The target is a BolA family transcriptional regulator from a Planctomycetota bacterium.

Target sequence: MENQDIAKIITDAISGASCEVTDLTGTADHWGVKVVWSGFAELPLIQQHKKVMEAVRPYMTDGTNEIHAVQISTFSEND

Starting antibody Fv, numbered sequentially along each chain: VH: QVQLQQSGPGLVKPSQTLSLTCTVAGGSVGEVNSEESWIRQPAGKGLEWIGRIRRGGRTFYNPSLKSRVTISVDTSKNQFSLRLSSVTAEDTAVYYCAREYLEDFGEIQLKQVWGKGTTVTVSS VL: AIRMTQSPSSLSASVGDRVTITCQASQDIDDSLNWYQQKPGKAPKLLIYVASRPQTGVPSRFSGSGFGTDFTFTISSLQPEDIATYYCQQTYGNVYTFGQGTKLEIK

In silico complex, binder last:
Amino acid sequence: MENQDIAKIITDAISGASCEVTDLTGTADHWGVKVVWSGFAELPLIQQHKKVMEAVRPYMTDGTNEIHAVQISTFSEND
Amino acid sequence: QVQLQQSGPGLVKPSQTLSLTCTVAGGSVGEVNSEESWIRQPAGKGLEWIGRIRRGGRTFYNPSLKSRVTISVDTSKNQFSLRLSSVTAEDTAVYYCAREYLEDFGEIQLKQVWGKGTTVTVSS
Amino acid sequence: AIRMTQSPSSLSASVGDRVTITCQASQDIDDSLNWYQQKPGKAPKLLIYVASRPQTGVPSRFSGSGFGTDFTFTISSLQPEDIATYYCQQTYGNVYTFGQGTKLEIK
């Protein structure tokens, strides 16, 4: 998978969100994802992370195994 | 292994401001995946949530206390604080600070740590 | 604010018993509910978050279930060290609320 594929998976699942993706290890299997979505302002932190994780879960170990790990950061607005 | 160290006076006179501080060890206050909070418990009674502070300084307070409470962060000292103004005997309680943070890798894990508590007595 | 009604307020049980504590929210809170254990003189300890997920290191005899308004906390086989007061807490939205607590004793 490429950075843009991961970003699209997340933005398709969370309408109106934007996503920045970083290859944390250079191995294309450990990703940092920064997700900005105004709707996160109404959610507790754990629910924000759950929403992102649910989007990528089909591609993780129990799915296609293309994504091995994600580090999630969630924001309600751009910094 | 995040730990919380509480500090602040145990005795406050009526009408004064209660000020408590919680120092984070083994982590950084204001980290993107963390949140800090204050909780209190009068002797022999249940837990009462006071409020929380999120990254960026956004705060959320118990509506019954909102007019009197301020939670703040000092990143240079790695601390977060509670101020409660115009105290009465009804504010006598054990005050706890708490911090939660998320570790996301193969699965989301929430970790929560609490301070040991500070007994605060409001008395003349 | 969302009110949490916890039942029972106190409970006596024998070692090895299955113990069940319930919480009812005054509105739909999805799975946004935590369970805490508090031993005398100690800070509360988070056991279960998002209704059913145990915090790391929590013994497997502790479990939670529910969604919406009705939530259940279970100790599958009561141990002597489980003497404590148990609290639910809703974490829906921005303002959180604890239940009144359940004092658990060994008879």

None of these antibodies has been made or assayed, so every structure and effect on binding is a prediction.

The first mutant combines heavy R54K and D104V with light D31Q and Y49L, and it ranks far lower than the starting design, its parent sequence. In the parent, heavy R54 hydrogen-bonds to the backbone of target L43, heavy D104 to target H49, and light D31 to target Q47 while also pairing with K50. Light Y49 only grazes target I46. The mutant cannot be placed reliably on the target, and no single change can be blamed.

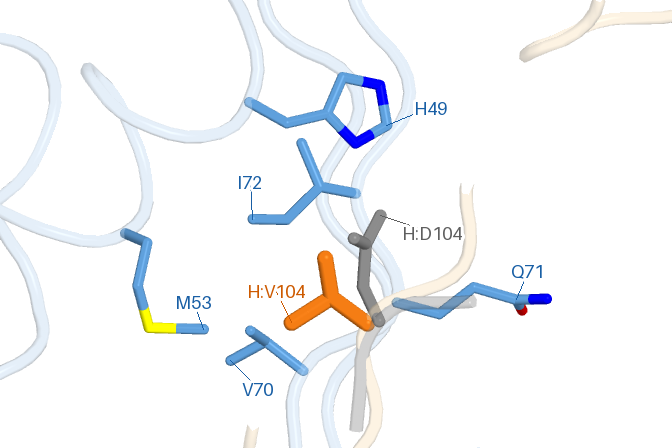
Heavy D104V near target H49, V70 and I72, with the old side chain gray, the new one orange and target residues blue. The close-ups each come from a single predicted structure, whose polar contacts are dashed; the text counts only contacts that most of the models share.

Heavy N33Y is predicted to weaken binding. This CDR-H1 asparagine hydrogen-bonds to target H49 and to the backbone of I72. Tyrosine rests against H49 and S73 but makes neither bond, which suggests that a compact polar group is worth more here than added surface.

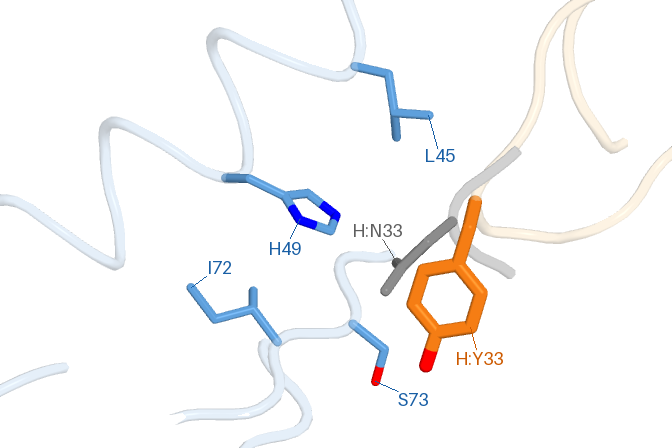
Heavy N33Y with target L45, H49, I72 and S73.

With heavy S34V, L102W and E107Q and light V50A, predicted affinity is much lower. Tryptophan covers the same target residues as leucine (L45, I46 and H49), and heavy V34 remains peripheral. Heavy Q107 gives up a salt bridge to target R57, light A50 leaves target I46, and heavy F105 loses its backbone bond to target V70. New contacts elsewhere do not compensate, perhaps because the bulky indole displaces CDR-H3, although the changes cannot be separated.

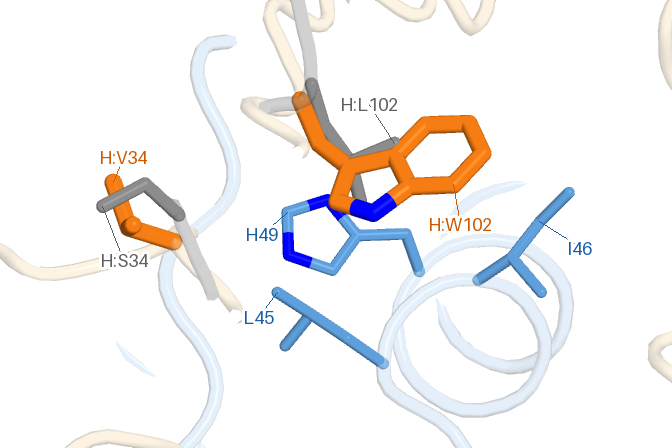
Heavy L102W and S34V with target L45, I46 and H49.

Light G93W leaves predicted binding about the same. The CDR-L3 glycine skims target E42 and P44, whereas tryptophan lies against E42, and light Y96 settles onto P44. The added surface brings no evident benefit.

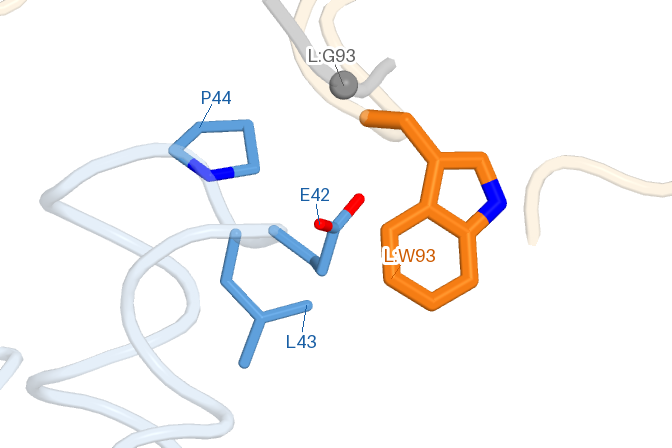
Light G93W beside target E42, L43 and P44.

Light G93S is predicted to strengthen binding. Serine itself only brushes target P44, and light V50 loosens from target I46. However, light D30 gains a salt bridge and light S32 a hydrogen bond to target K50, while light N94 bonds to the backbone of target E42. The benefit seems indirect, possibly from a less flexible loop positioning its neighbors. This mutant becomes the parent sequence.

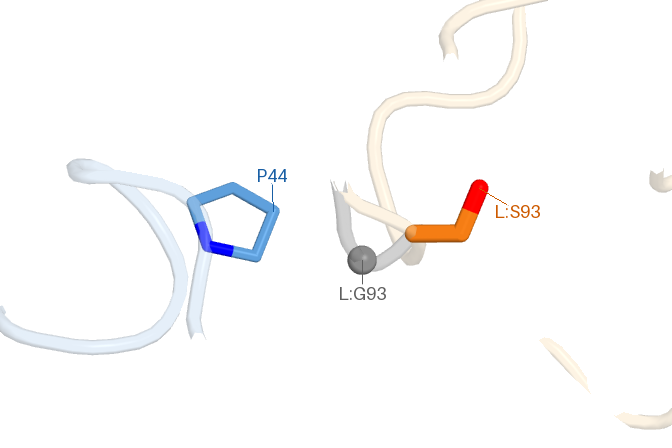
Light G93S near target P44, with the old binder laid onto the new pose.

Heavy E35K is predicted to impair binding severely. The CDR-H1 glutamate lies against target L45, but lysine makes only glancing contact with P44 and L45, and light D30 and S32 lose their bonds to target K50. Reversing the charge beside this nonpolar patch may disturb the seating of both chains.

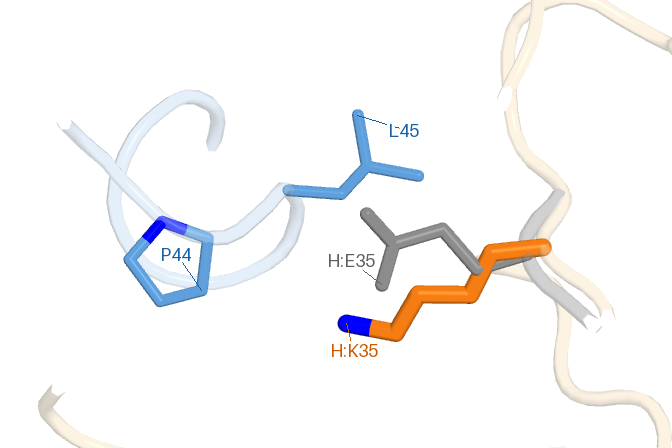
Heavy E35K with target P44 and L45.

The heavy D104Y mutant ranks lower. In CDR-H3, aspartate hydrogen-bonds to target H49 and sits against I72. Tyrosine loses the H49 bond, spreads over M53, V70 and I72, and makes a backbone bond with I72. Despite the nonpolar neighbors, a large ring appears to suit this site less than a short polar group.

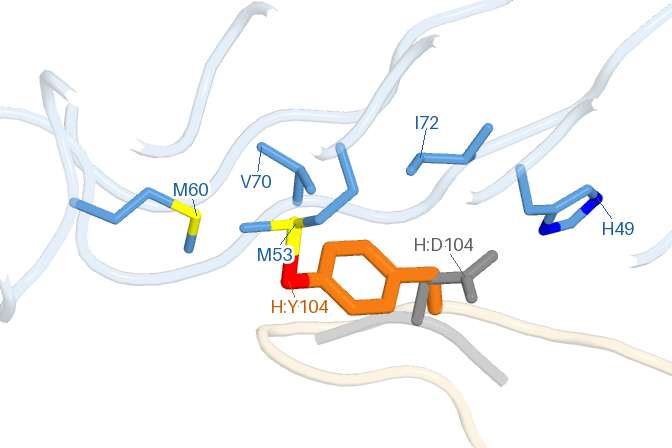
Heavy D104Y among target H49, M53, V70 and I72.

Predicted affinity is essentially unchanged by heavy D104S. Serine preserves the hydrogen bond to target H49 and the contact with I72, adding a backbone bond to the latter. The negative charge thus seems dispensable. The parent sequence keeps its aspartate.

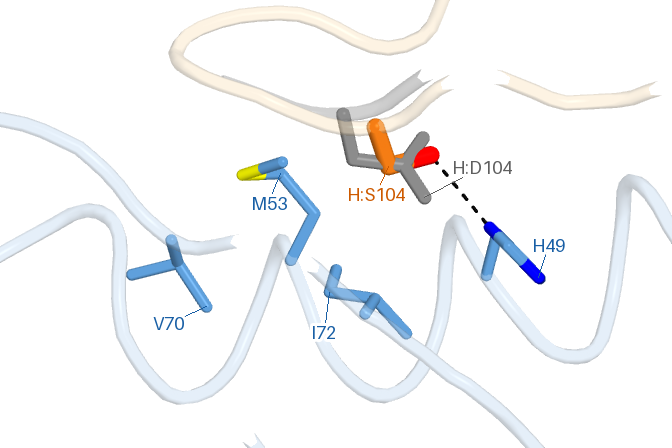
Heavy D104S among target H49, M53, V70 and I72.

Heavy D104K ranks far lower. Lysine lies along target Q71 and I72 without bonding to H49. Elsewhere, heavy V32 leaves target F75, and the hydrogen bonds from heavy R58 to target A41 and from light S32 to target K50 disappear. A long cation probably fits poorly between a histidine and nonpolar side chains.

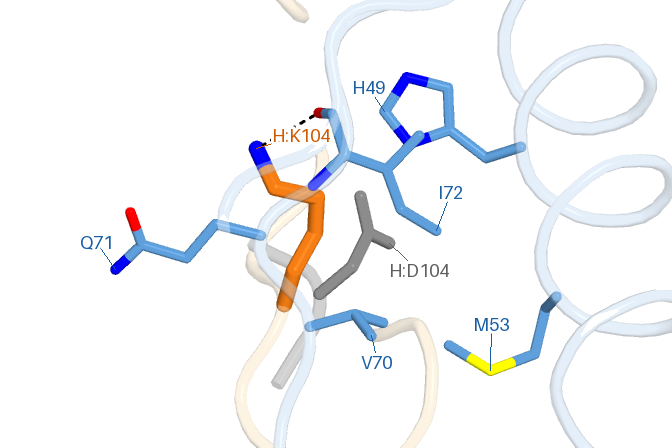
Heavy D104K among target H49, V70, Q71 and I72.

Together, heavy L102Q and light D31Y, V50L and Y96A are predicted to weaken binding. Glutamine keeps the contacts with target L45, I46 and H49 but brings a polar amide to a largely hydrophobic surface. Light Y31 trades the salt bridge with target K50 for side-chain packing and a hydrogen bond to E54. Light L50 reaches target I46, while light A96 abandons target P44. Any of these exchanges could contribute.

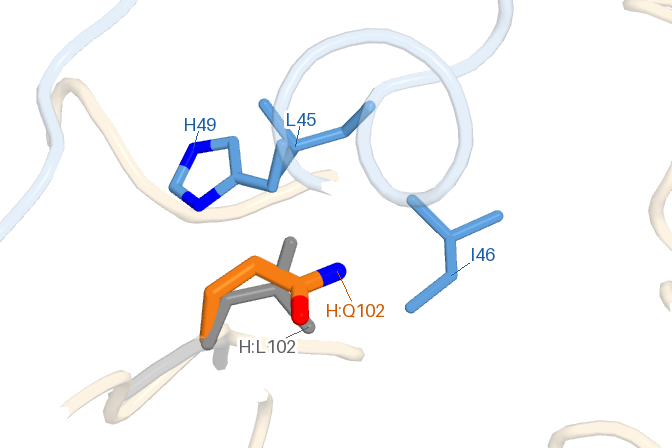
Heavy L102Q against target L45, I46 and H49.

Predicted affinity is lower for the mutant carrying heavy E35Y and R54I with light S32A and N94K. Heavy Y35 covers target P44 and L45 and bonds to the L45 backbone, and light K94 swaps a bond to the backbone of target E42 for a salt bridge with its side chain. However, heavy I54 loses hold of target L43, light A32 cannot hydrogen-bond to target Q47 or K50, and light D30 also releases K50. The lost polar contacts plausibly outweigh the gains.

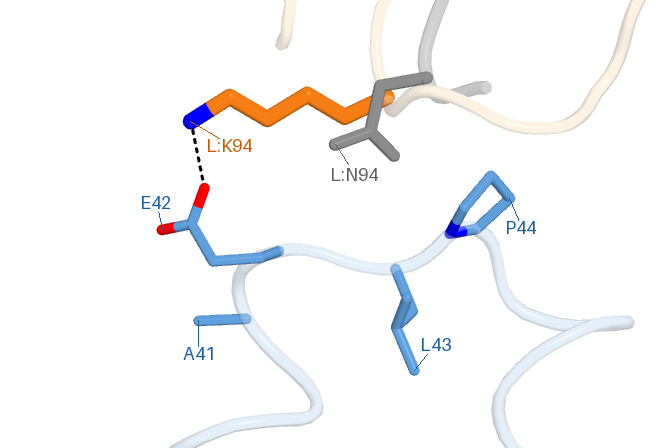
Light N94K with target A41, E42, L43 and P44.

Light Y92V ranks level with the parent sequence. Both side chains only skirt target P44 and Q47, so the ring apparently contributes little. A new bond from light N94 to the backbone of target A41 makes no clear difference.

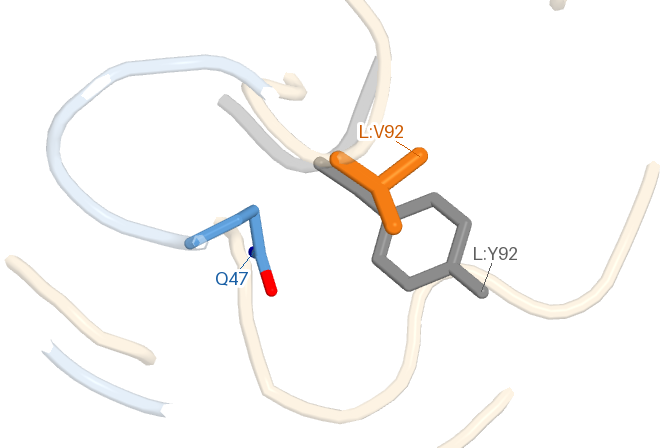
Light Y92V near target Q47.

Heavy R58G, F105L and E107Q with light D30A have little net effect on predicted binding. Heavy G58 drops the contact with target A41, heavy L105 loses the backbone bond to target V70, and light A30 cannot pair with target K50. Heavy position 107 barely reaches target M53 in either form. Heavy I108 gains contact with target I46 and light N94 with target A41, but the contacts do not fully explain why the losses are tolerated.

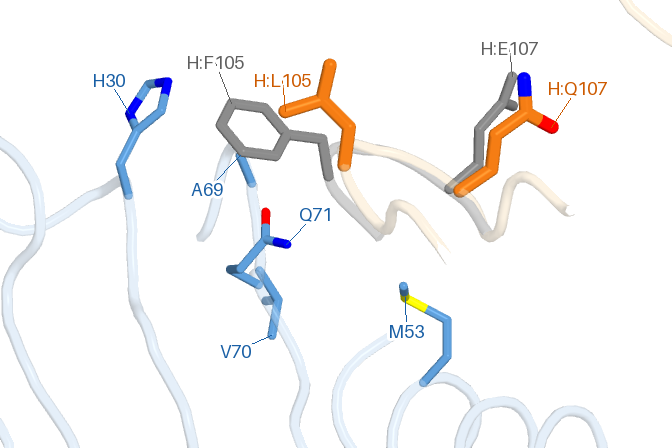
Heavy F105L and E107Q near target M53, A69 and V70.

Light T91D is predicted to improve binding. The CDR-L3 threonine hovers near target P44, I46 and Q47, whereas aspartate sits against I46 and hydrogen-bonds to Q47 through its own backbone. Heavy L110 also meets target I46, and light N94 bonds to the backbone of target A41. Closer seating on the start of this target helix is the likely advantage, and the change is carried forward.

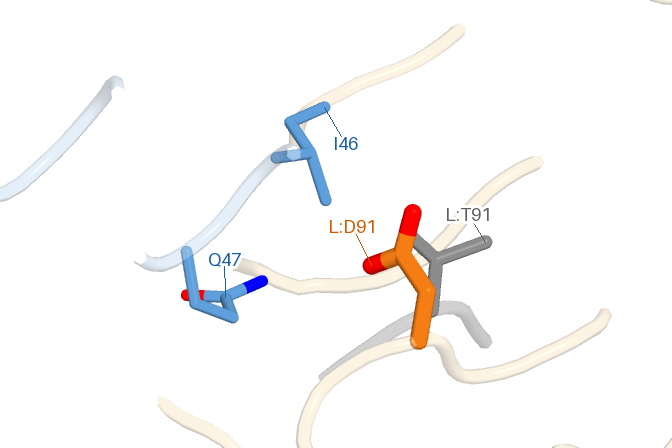
Light T91D with target I46 and Q47.

Heavy L102V, D104S, F105G and G106K, all in CDR-H3, give a mutant that ranks higher. Valine still covers target L45, I46 and H49. Serine forgoes the H49 bond and instead hydrogen-bonds along the target strand at V70, Q71 and I72. Glycine sheds the ring's contacts with target H30 and A69 but keeps the backbone bond to V70, and heavy K106 touches the target only lightly. Smaller side chains may let the loop lie closer to the strand, although no single change can take the credit. The whole set enters the parent sequence.

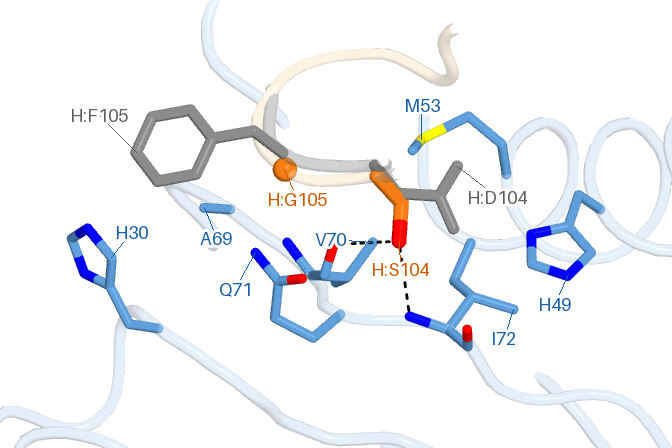
Heavy D104S and F105G with target H49, A69, V70, Q71 and I72.

Heavy R54K, on its own, scarcely alters predicted affinity. This CDR-H2 arginine now bonds to the backbone of target A41 and L43, and lysine retains only the L43 bond. The A41 bond therefore appears expendable, and this change is unlikely to account alone for the first mutant's result.

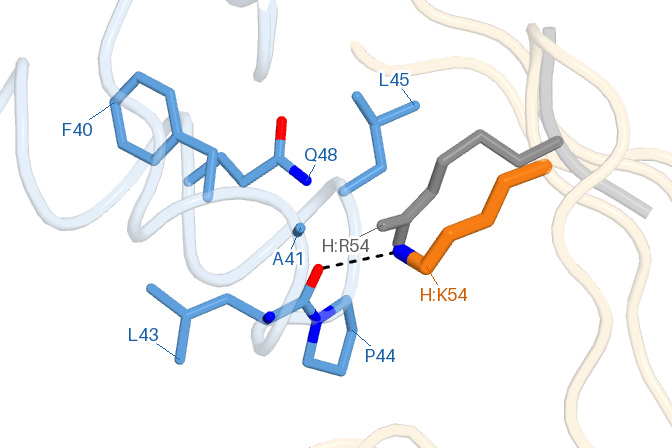
Heavy R54K near target A41, L43 and P44.

Heavy R54S and S104N with light Y92L and S93T rank about equal to the parent sequence. Heavy S54 loses steady contact with the target, and heavy N104 exchanges the strand hydrogen bonds for one to target H49. Both new light residues stay peripheral, though light D91 loses a bond to target Q47 and light N94 withdraws from target A41 and P44. Heavy R52 moves onto P44, but the contacts do not explain the even result.

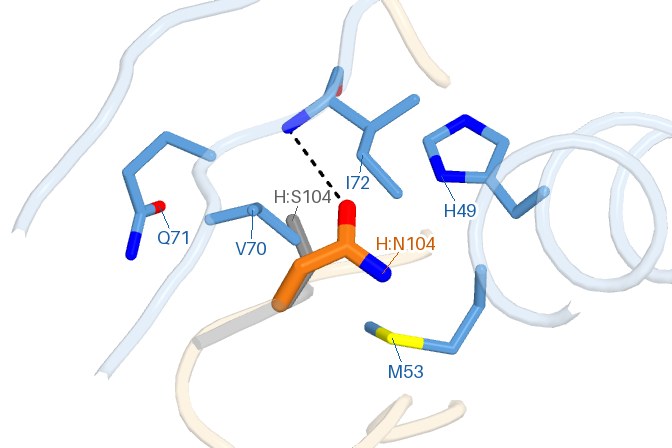
Heavy S104N among target H49, V70, Q71 and I72.

The best design carries light T91D and G93S with heavy L102V, D104S, F105G and G106K. It ranks far higher than the starting design, and its interface is modelled with confidence.

Final sequence: VH: QVQLQQSGPGLVKPSQTLSLTCTVAGGSVGEVNSEESWIRQPAGKGLEWIGRIRRGGRTFYNPSLKSRVTISVDTSKNQFSLRLSSVTAEDTAVYYCAREYVESGKEIQLKQVWGKGTTVTVSS VL: AIRMTQSPSSLSASVGDRVTITCQASQDIDDSLNWYQQKPGKAPKLLIYVASRPQTGVPSRFSGSGFGTDFTFTISSLQPEDIATYYCQQDYSNVYTFGQGTKLEIK

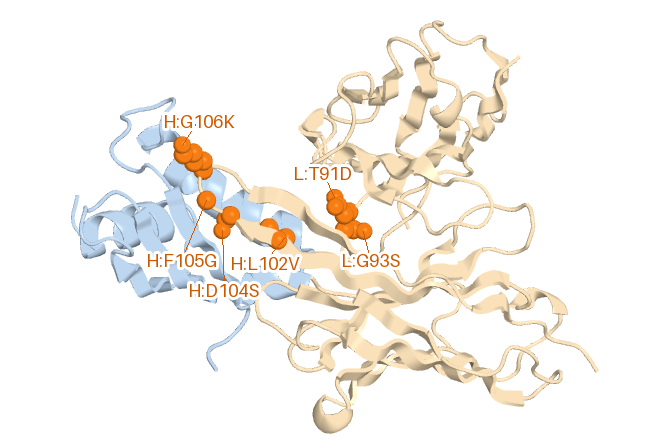
The final complex, with the target pale blue, the binder pale orange and side chains that differ from the start as orange spheres.

The predictions favor a binder that covers the target helix from L45 to M53 and hydrogen-bonds to the neighboring strand at V70 to I72. Aliphatic side chains at heavy 102 and 108 cover the helix, while asparagine at heavy 33 links target H49 with the strand. Heavy 104 does best with a small polar residue, and the best design pairs serine there with glycine at heavy 105. On the light chain, D91 engages target I46 and Q47, while D30, D31 and S32 offer acidic and hydroxyl partners to target K50. Serine at light 93 seems to help indirectly, beside light N94 and Y96, which meet the target loop around P44.

The predictions disfavor tyrosine at heavy 33 or 104, and especially lysine at heavy 104 or in place of heavy E35. Tryptophan and glutamine at heavy 102 are suspect, though seen only alongside other changes. Heavy 54 and light 92 are more forgiving. Overall, the models reward compact side chains and well-placed hydrogen bonds over added bulk.